The target is the self-protective colicin-like immunity protein from Oxalobacteraceae, or possibly one domain of it: MSEKLLRFVEEFLATESNAEVFADEFIKRWKKEGASGLALSDNPQLSEVLSSTFCLADMYNPDADRESYELDEHKLRVEIRKLIDGILLRSSA

The starting binder is an antibody Fv: VH: EVQLVESGGGLVQPGGSLRLSCAASGFTLSSHLMHWVRQAPGKGLEWVASILASVSLASYADSVKGRFTISADTSKNTAYLQMNSLRAEDTAVYYCARDDVLGVGGYLVMVVEYWGQGTLVTVSS VL: DIQMTQSPSSLSASVGDRVTITCRASQSNSDSTVAWYQQKPGKAPKLLIYSTSYLLSGVPSRFSGSRSGTDFTLTISSLQPEDFATYYCQQNRKSPVLTFGQGTKVELK

Co-folded model of the target and the binder:
Amino acid sequence: MSEKLLRFVEEFLATESNAEVFADEFIKRWKKEGASGLALSDNPQLSEVLSSTFCLADMYNPDADRESYELDEHKLRVEIRKLIDGILLRSSA
Amino acid sequence: EVQLVESGGGLVQPGGSLRLSCAASGFTLSSHLMHWVRQAPGKGLEWVASILASVSLASYADSVKGRFTISADTSKNTAYLQMNSLRAEDTAVYYCARDDVLGVGGYLVMVVEYWGQGTLVTVSS
Amino acid sequence: DIQMTQSPSSLSASVGDRVTITCRASQSNSDSTVAWYQQKPGKAPKLLIYSTSYLLSGVPSRFSGSRSGTDFTLTISSLQPEDFATYYCQQNRKSPVLTFGQGTKVELK
């Protein structure tokens, strides 16, 4: 996965941008950029973060009818923050 | 090579408890979405639970919510399914399974590709 | 609330027959896809086809998948002895839920 895609995630966390727009666009970019060979240059930690973000974005549901296993915007942001903080901790060591 | 090995199945009385293990090798558990899928004798496949081990985010089917707990121990590269308050309808072969990333024209998709051999749980008096 | 309904529930066929199994989604859009699994007695399911029509590496070319409207089809062009098994469709939709059809048993006539 690409460093550009990680910056897209970080921008989402740093702003109040629309979660539905983020989730849809991240999924699209993840699928496309992975296939273009950018994933071959990713280190294992970056790959884990981006693949996990794809799963979280895929669990997101903006509507009130969401199932118990689906995420609202708050939970989506919390879980992505947990991922990003985890990679920063490992990288600083 | 990717391998998943389930263990911990057996005979248990209604209301009892059992813990299943899924030992993973050939990959790092924390990098994947892991599932438990069960199959009652002569019946189809039923999703039970999933865990995104990187953030310990667990999800459950309505039929098991409140009774089953999925977890992962990344130091042992093993996922677990703790089953409490077991009922006769929980009788099944329990498989653990992992998503894979596969190509589709110019794109990647996730699909469940890897399965263990299963472990039998029988809930009977 | 997606349900996957397979038809037929079982069929009898001879070696060399063309076999068609249909999986119908209760709801689908143009982006909906399915995976197809083969399961033999006492064995785990084995992935054959993903994203509706893509064969997994190592799967024989006699297997194919397609879609028409809300119907997804698995076809075996010339049934072989090793193909007697139960087949499941699964809709690849939202993580983490896996939604399977009820299965189609292909038996020797």
């Amino acid at each position: 996965m690409s460093e550009k895609l990680l910056r897209f995630v970080e921008e989402f966390l740093a702003t109040e941008s629309n979660a539905e727009v983020f989730a849809d666009e991240f999924i699209k970019r993840w699928k496309k950029e992975g296939a273009s060979g950018l994933a071959l240059s990713d280190n294992p930690q970056l790959s884990e973060v981006l693949s996990s973000t794809f799963c979280l974005a895929d669990m997101y549901n903006p509507d009130a009818d969401r199932e118990s296993y689906e995420l609202d915007e708050h939970k989506l942001r919390v879980e992505i923050r947990k991922l990003i903080d985890g990679i920063l901790l490992r990288s600083s060591a | 090579e990717v391998q998943l090995v389930e263990s911990g199945g057996g005979l248990v009385q209604p209301g009892g408890s059992l813990r299943l293990s899924c030992a993973a090798s050939g990959f790092t558990l924390s990098s994947h979405l892991m599932h438990w899928v069960r199959q009652a004798p002569g019946k189809g496949l039923e999703w039970v639970a999933s865990i995104l081990a990187s953030v310990s985010l667990a999800s459950y089917a309505d039929s098991v919510k409140g009774r089953f707990t999925i977890s992962a121990d990344t130091s042992k590269n093993t996922a677990y399914l703790q089953m409490n308050s077991l009922r006769a309808e929980d009788t099944a072969v329990y498989y653990c399974a992992r998503d894979d990333v596969l190509g589709v024209g110019g794109y990647l998709v996730m699909v469940v590709e890897y399965w263990g051999q299963g472990t039998l749980v029988t809930v009977s008096s | 609330d997606i349900q996957m309904t397979q038809s037929p529930s079982s069929l009898s066929a001879s070696v060399g027959d063309r076999v068609t199994i249909t999986c119908r989604a209760s709801q689908s859009n143009s982006d909906s896809t399915v995976a197809w699994y083969q399961q033999k007695p006492g064995k785990a399911p084995k992935l054959l086809i993903y994203s509706t029509s893509y064969l997994l590496s190592g799967v024989p070319s006699r297997f194919s998948g397609s879609r028409s409207g809300t119907d997804f089809t698995l076809t075996i062009s010339s049934l072989q002895p090793e193909d007697f098994a139960t087949y499941y469709c699964q809709q690849n939709r939202k993580s983490p839920v896996l939604t399977f059809g009820q299965g189609t048993k292909v038996e020797l006539k």

Binder residues are marked HC (heavy chain) or LC (light chain) and numbered sequentially along each chain; unmarked residues belong to the target. All structures and binding effects here are computed, so experiments could tell a different story.

The site is mostly helical. CDR-H3 lies along W30 to A35 and reaches F54 and C55 through HC M110. CDR-H2 sets HC L52 against S52, C55 and L56, and HC V55 against K82 and L83. CDR-L3 covers D58, M59 and the loop bearing Y69 and E70. Each step is made on the baseline, the best design so far, and compared with it.

## Step 1: HC L52V and LC S95D

Together, HC L52V and LC S95D are predicted to impair binding severely. In CDR-H2, leucine rests on S52, C55 and L56, whereas the shorter valine only grazes the helix. In CDR-L3, aspartate keeps the backbone hydrogen bond to D58 but trades serine's side-chain bond for a negative charge beside that acid. Either lost packing or repulsion could be responsible.

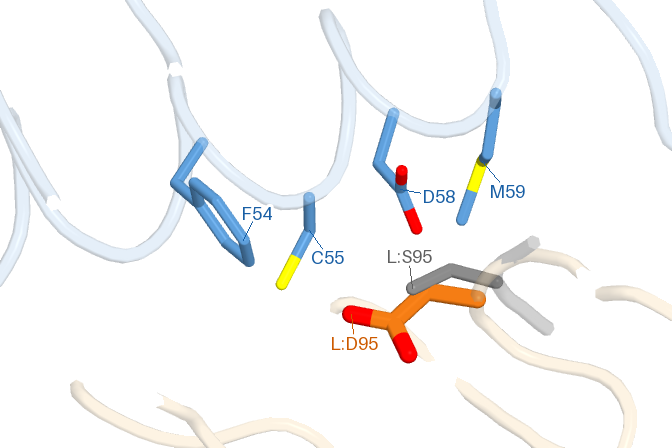
LC S95D beside F54, C55, D58 and M59, with the old side chain gray, the new one orange and target residues blue. These views use one predicted model apiece and draw its polar contacts as dashes; a bond that most other predictions lack is treated as absent in the text.

## Step 2: HC L52F and HC L108M

The pairing of HC L52F with HC L108M is computed to be highly unfavorable. No reliable bound arrangement emerges, so the new contacts are unknown. A rigid ring may crowd the space at HC 52, or flexible methionine may fit less well than the CDR-H3 leucine against G34 and A35.

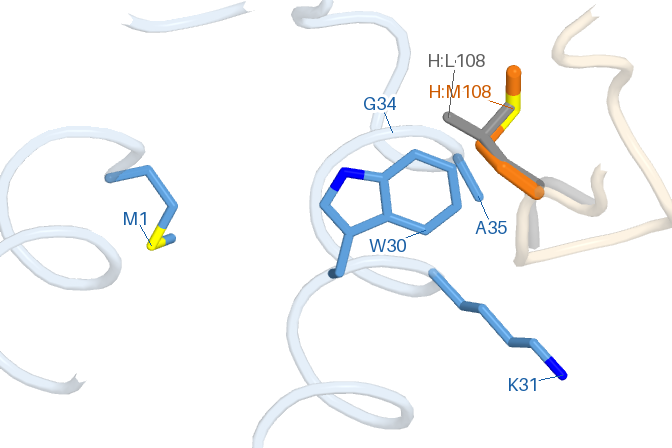
HC L108M with M1, W30, K31, G34 and A35.

## Step 3: HC Y107I

HC Y107I is expected to make little difference. This CDR-H3 tyrosine lies against K31 and K32; isoleucine keeps only K31, while neighboring HC L108 picks up W30. The aromatic ring appears dispensable.

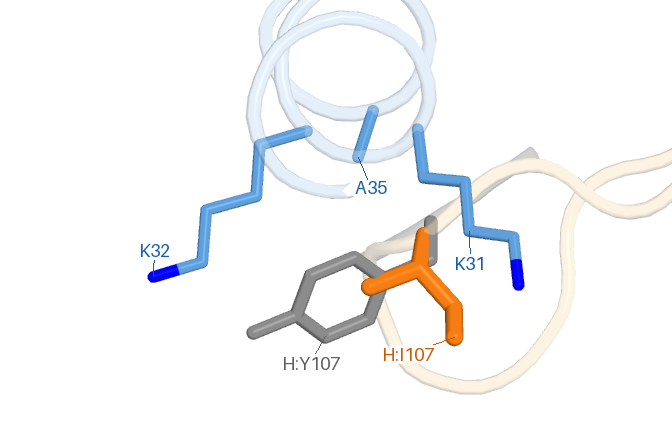
HC Y107I with K31, K32 and A35.

## Step 4: HC Y107Q

With HC Y107Q, predicted binding is essentially unchanged. Glutamine also holds K31 and lets go of K32, so a neutral polar side chain seems to serve as well as a hydrophobic one. The starting design remains the baseline.

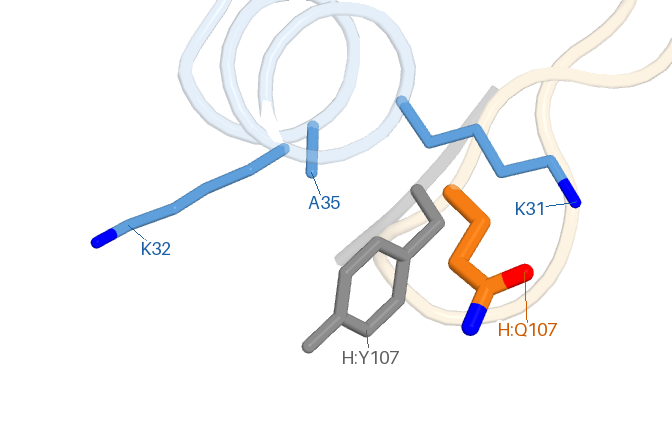
HC Y107Q near K31, K32 and A35.

## Step 5: HC Y107E

HC Y107E is predicted to improve binding, and it enters the baseline. Like tyrosine, glutamate touches both lysines. HC L108 gains W30, but it also does so in step 3, without benefit. Since the similarly shaped glutamine brings no gain, attraction to K31 and K32 is the likely explanation, although no salt bridge is modelled.

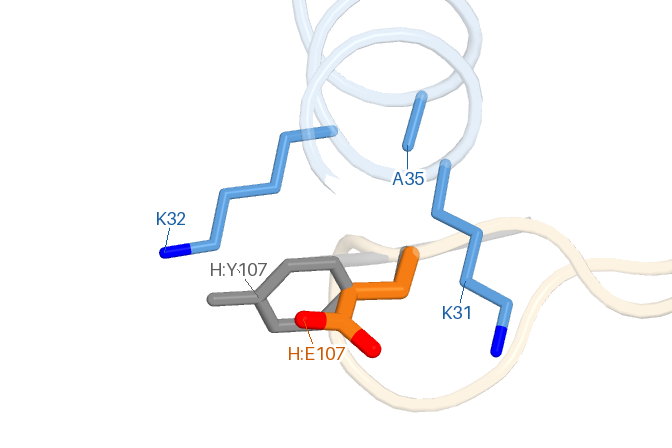
HC Y107E alongside K31, K32 and A35.

## Step 6: HC L52Y

HC L52Y is expected to hurt badly. The model cannot settle on a convincing complex, and this time a single replacement is responsible. Leucine's place against S52, C55 and L56 probably cannot accommodate a large ring, which would also fit the result with phenylalanine.

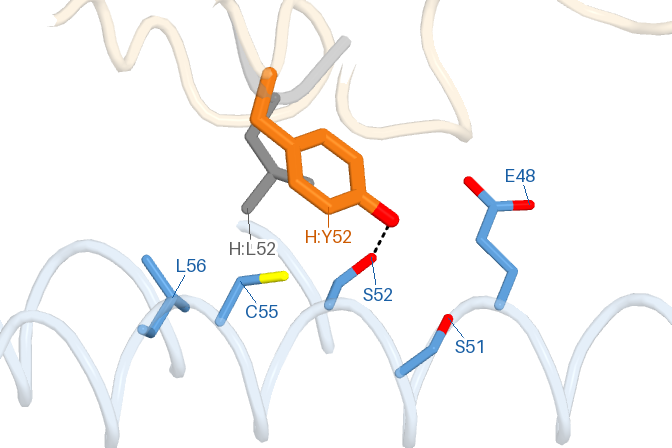
HC L52Y with E48, S51, S52, C55 and L56.

## Step 7: HC S54P and HC G103E

Combining HC S54P with HC G103E is computed to be favorable, and both are carried forward. In CDR-H2, proline gives up serine's contact with E48 and hydrogen bond to S52, and leans on L83. In CDR-H3, glutamate reaches G34, where glycine had no lasting contact. HC G106 also gains a backbone hydrogen bond to A35, HC L108 reaches E33, and HC L33 meets M59.

Introducing proline and removing glycine both restrict a backbone, so the loops may be better held in shape. The credit cannot be divided between them.

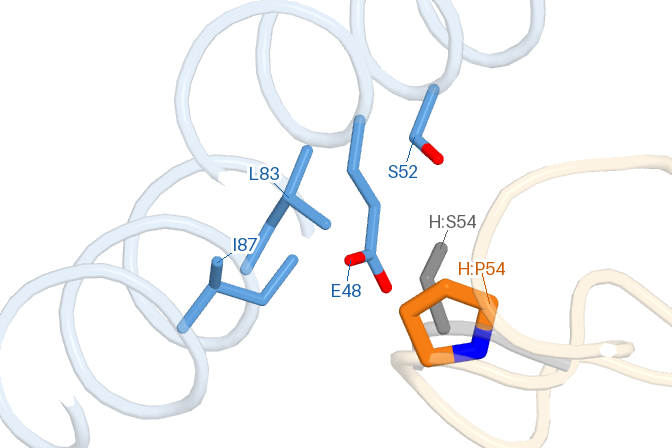
HC S54P with E48, S52, L83 and I87.

## Step 8: HC L52D and LC P96L

HC L52D with LC P96L is predicted to impair binding sharply. Aspartate hydrogen-bonds to S52 but loses leucine's packing against S52 and L56, and HC V55 loses its packing against K82. In CDR-L3, proline touches M59 and Y69, and its replacement touches only M59. Putting a charge on a partly hydrophobic surface makes HC L52D the likelier culprit, though this step does not isolate it.

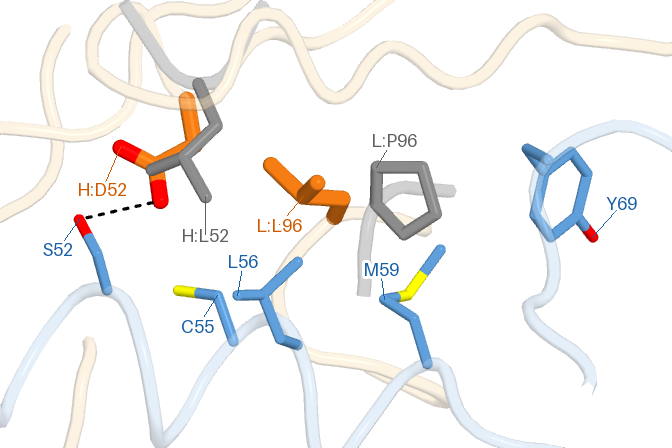
HC L52D and LC P96L with S52, C55, L56, M59 and Y69.

## Step 9: HC S31T, HC S59Q and LC P96L

The combination of HC S31T, HC S59Q and LC P96L is computed to be roughly neutral, and it is not kept. The CDR-H1 threonine loses serine's contact with E48 and merely brushes S51 and S52. In CDR-H2, glutamine goes beyond serine's faint touch on Y69, lying against M59 and Y69 and bonding to the latter's backbone. LC L96 again contacts only M59. LC R93 gains a hydrogen bond to Y69 while HC K65 loses one to S68, so gains and losses may cancel.

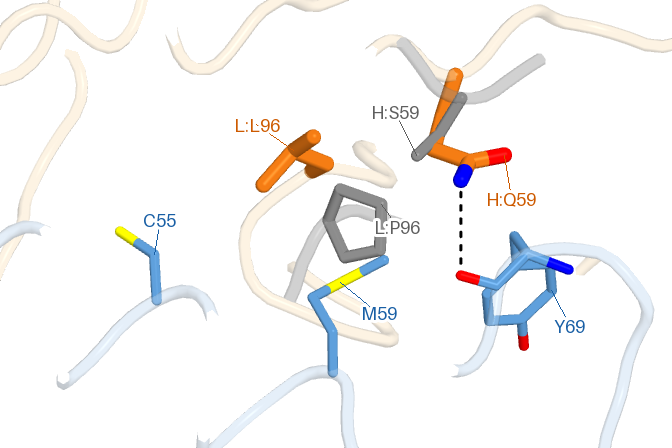
LC P96L and HC S59Q with C55, M59 and Y69.

## Step 10: HC L102I, LC N92R and LC P96L

Made together, HC L102I, LC N92R and LC P96L are expected to help, and all three join the baseline. The CDR-H3 isoleucine just skims L40, where leucine had no steady partner. LC 92, in CDR-L3, makes no persistent contact before or after, and LC L96 keeps M59 while dropping Y69.

These contacts do not explain the gain, which may be indirect. HC S31 now hydrogen-bonds to E48, HC P54 touches E48, and HC L57 moves from E79 to L71, although HC L33 leaves C55 and M59. The presence of LC P96L in this design does strengthen the suspicion that HC L52D caused the loss in step 8.

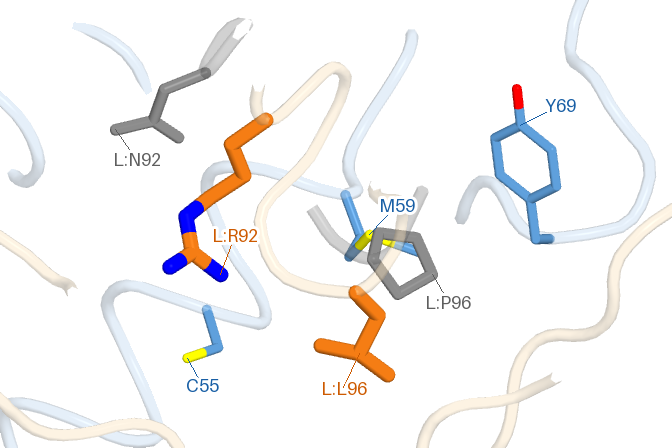
LC P96L and LC N92R, shown with C55, M59 and Y69.

## Step 11: HC E107Q and LC K94T

A large impairment of binding is predicted for HC E107Q with LC K94T. The CDR-L3 lysine forms a salt bridge with E70, bonds to the D58 backbone and lies against M59; threonine is short and uncharged, and hardly reaches the surface. HC Q107 keeps the K31 contact but lacks glutamate's charge. The hydrogen bonds from HC V55 to K82 and HC K65 to S68 also disappear. Both replacements remove a complementary charge, so both may contribute.

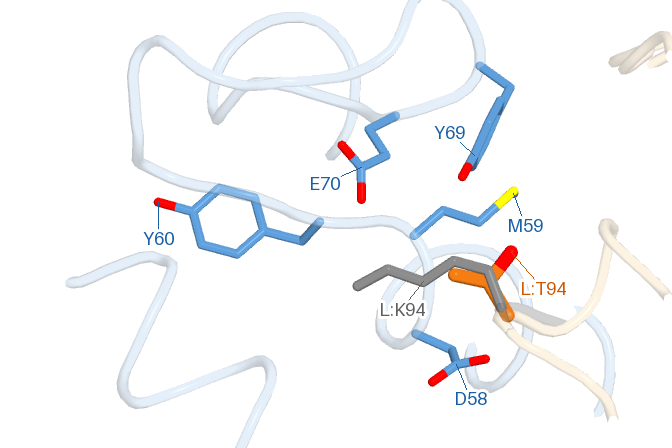
LC K94T with D58, M59, Y60, Y69 and E70.

## Step 12: HC S59D and HC V101G

HC S59D and HC V101G are jointly computed to be very unfavorable. Aspartate touches Y69 as serine does, though it brings negative charge toward an acidic loop. In CDR-H3, valine sits against W30 and L40, while glycine retains only a trace of the W30 contact. Losing that hydrophobic side chain, and perhaps loosening the loop, is the more evident cost, but the aspartate may add to it.

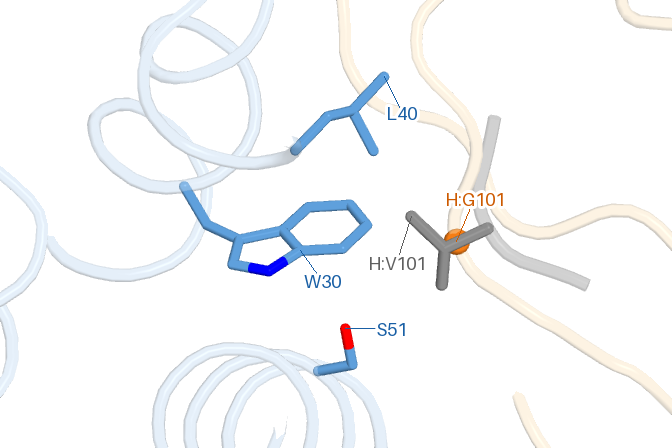
HC V101G with W30, L40 and S51.

## Step 13: HC S31H, HC V55A and LC L96R

The set HC S31H, HC V55A and LC L96R is expected to hurt greatly. The antibody adopts a different pose. HC 31 leaves E48 for W30, G34 and A39, and HC 55 leaves K82 and L83 for S51 and S52. Where LC L96 touched only M59, arginine also reaches F54 and C55 and forms a salt bridge with D58. Attractive as that looks, it apparently cannot make up for the lost arrangement.

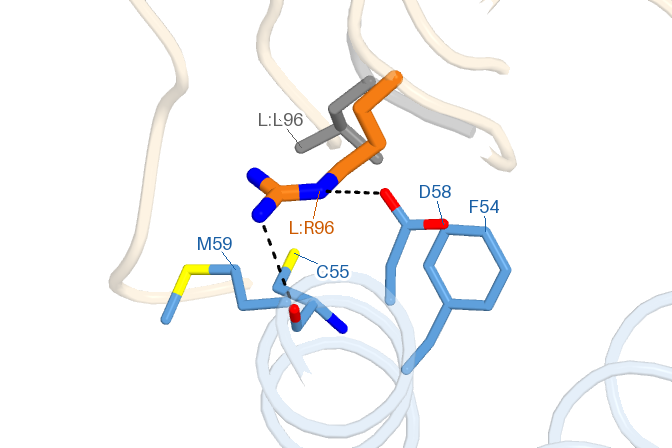
LC L96R with F54, C55, D58 and M59, the earlier binder superposed on this variant's pose.

## Step 14: HC S30N and HC V55S

Binding is predicted to be much impaired by HC S30N with HC V55S. The pose shifts, and HC 30 in CDR-H1 swaps a glancing contact with E48 for one with S47. HC S55 abandons K82 and L83 for S51 and S52, hydrogen-bonding to the latter, while HC S31 loses E48. Both designs with a small residue at HC 55 move, suggesting that hydrophobic bulk there helps locate CDR-H2, though neither tests this alone.

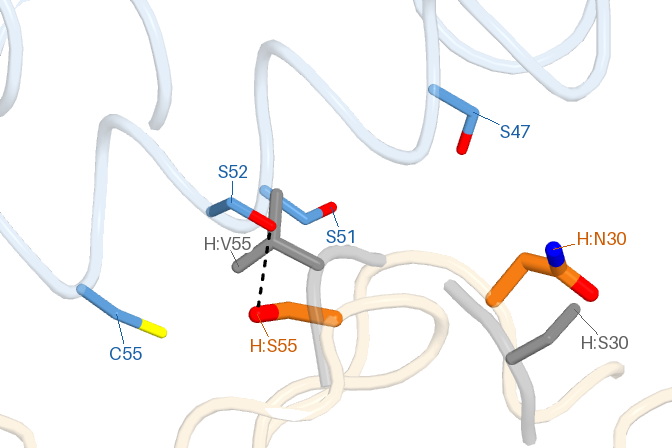
HC V55S and HC S30N with S47, S51, S52 and C55, the earlier binder overlaid on this variant's pose.

## Step 15: HC I102V

HC I102V has no appreciable computed effect. Valine loses isoleucine's slight touch on L40, which evidently contributes little. The baseline keeps isoleucine.

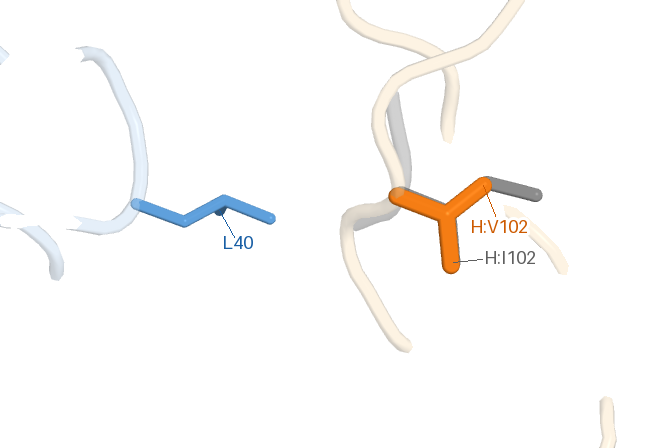
HC I102V and the target's L40.

## Step 16: HC V55D, HC L108E and LC L96Y

Taken together, HC V55D, HC L108E and LC L96Y are computed to be strongly unfavorable. No dependable complex is obtained, so only the old contacts can guide us. HC L108 nestles among M1, W30, E33, G34, A39 and L40, a largely nonpolar setting ill suited to a carboxylate. Aspartate at HC 55 would face L83 as well as K82, and tyrosine at LC 96 might crowd M59. Any of these could matter.

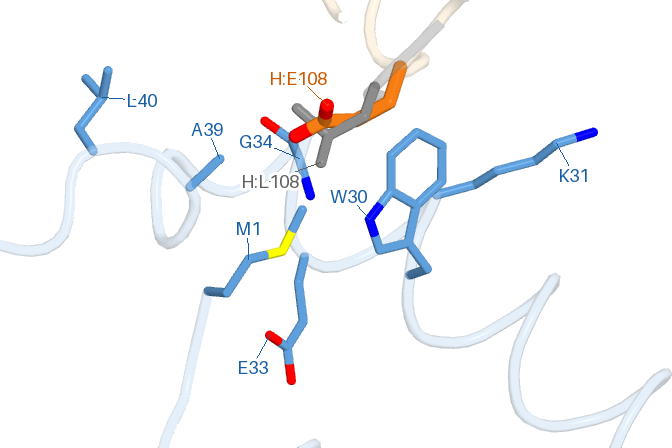
HC L108E with M1, W30, K31, E33, G34, A39 and L40.

## Step 17: HC V101I

HC V101I is expected to neither help nor hurt. Isoleucine meets W30 and L40 just as valine does, so the extra carbon seems to fit without adding anything. Valine stays.

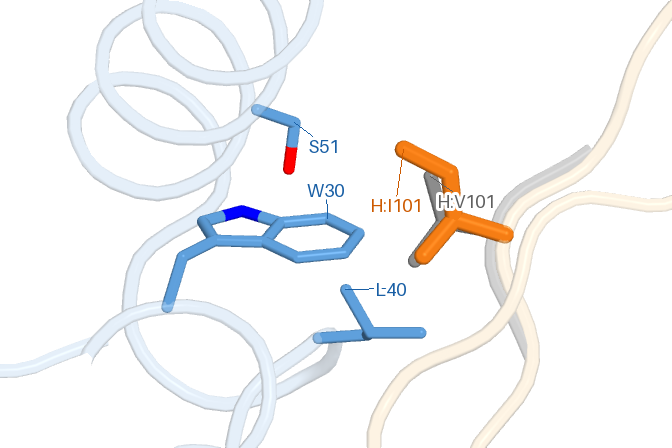
HC V101I with W30, L40 and S51.

## Step 18: HC V55L

HC V55L leaves predicted binding about where it was. Leucine keeps K82 and L83 and adds L56, but the backbone hydrogen bond to K82 is lost, and HC L52 gives up L56. This looks like an even exchange, and the baseline stands.

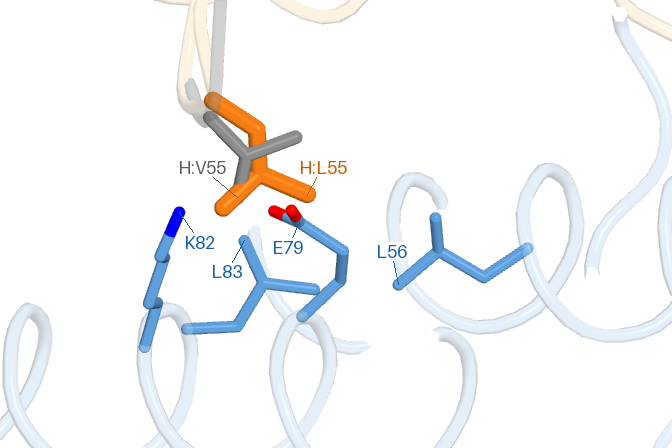
HC V55L with L56, E79, K82 and L83.

## The resulting design

The best design overall comes from step 10: VH: EVQLVESGGGLVQPGGSLRLSCAASGFTLSSHLMHWVRQAPGKGLEWVASILAPVSLASYADSVKGRFTISADTSKNTAYLQMNSLRAEDTAVYYCARDDVIEVGGELVMVVEYWGQGTLVTVSS VL: DIQMTQSPSSLSASVGDRVTITCRASQSNSDSTVAWYQQKPGKAPKLLIYSTSYLLSGVPSRFSGSRSGTDFTLTISSLQPEDFATYYCQQRRKSLVLTFGQGTKVELK

It carries HC S54P, L102I, G103E and Y107E, along with LC N92R and P96L. Its interface is modelled with confidence, and it is predicted to bind far better than the start.

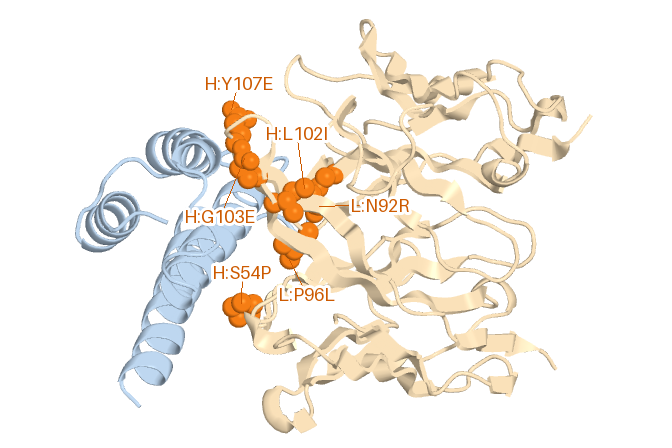
The whole final complex, with the target pale blue, the binder pale orange and side chains that differ from the start as orange spheres.

## What this target wants

The predictions favor aliphatic side chains of moderate size at the center of the interface: leucine at HC 52 against S52, C55 and L56; valine or leucine at HC 55 against K82 and L83; valine or isoleucine at HC 101 against W30 and L40; and leucine at HC 108 in the patch around W30. HC M110, LC L96 and LC V97 extend this cover over F54, C55, M59 and Y69, and backbone hydrogen bonds from CDR-H3 to K31 and A35 accompany it.

Around that core, they favor complementary charge, with glutamate at HC 107 near K31 and lysine at LC 94 for E70. Serines at HC 31 and LC 95 supply small hydrogen-bonding groups near E48 and D58. HC P54 and HC E103 are supported as a pair.

The clearest thing to avoid is tyrosine at HC 52, and every other replacement tried there also belongs to a design with much weaker predicted binding. With less certainty, because they come in combinations, the predictions disfavor shrinking HC 55 or HC 101, placing acids on the hydrophobic patches or beside D58, and removing the lysine that pairs with E70.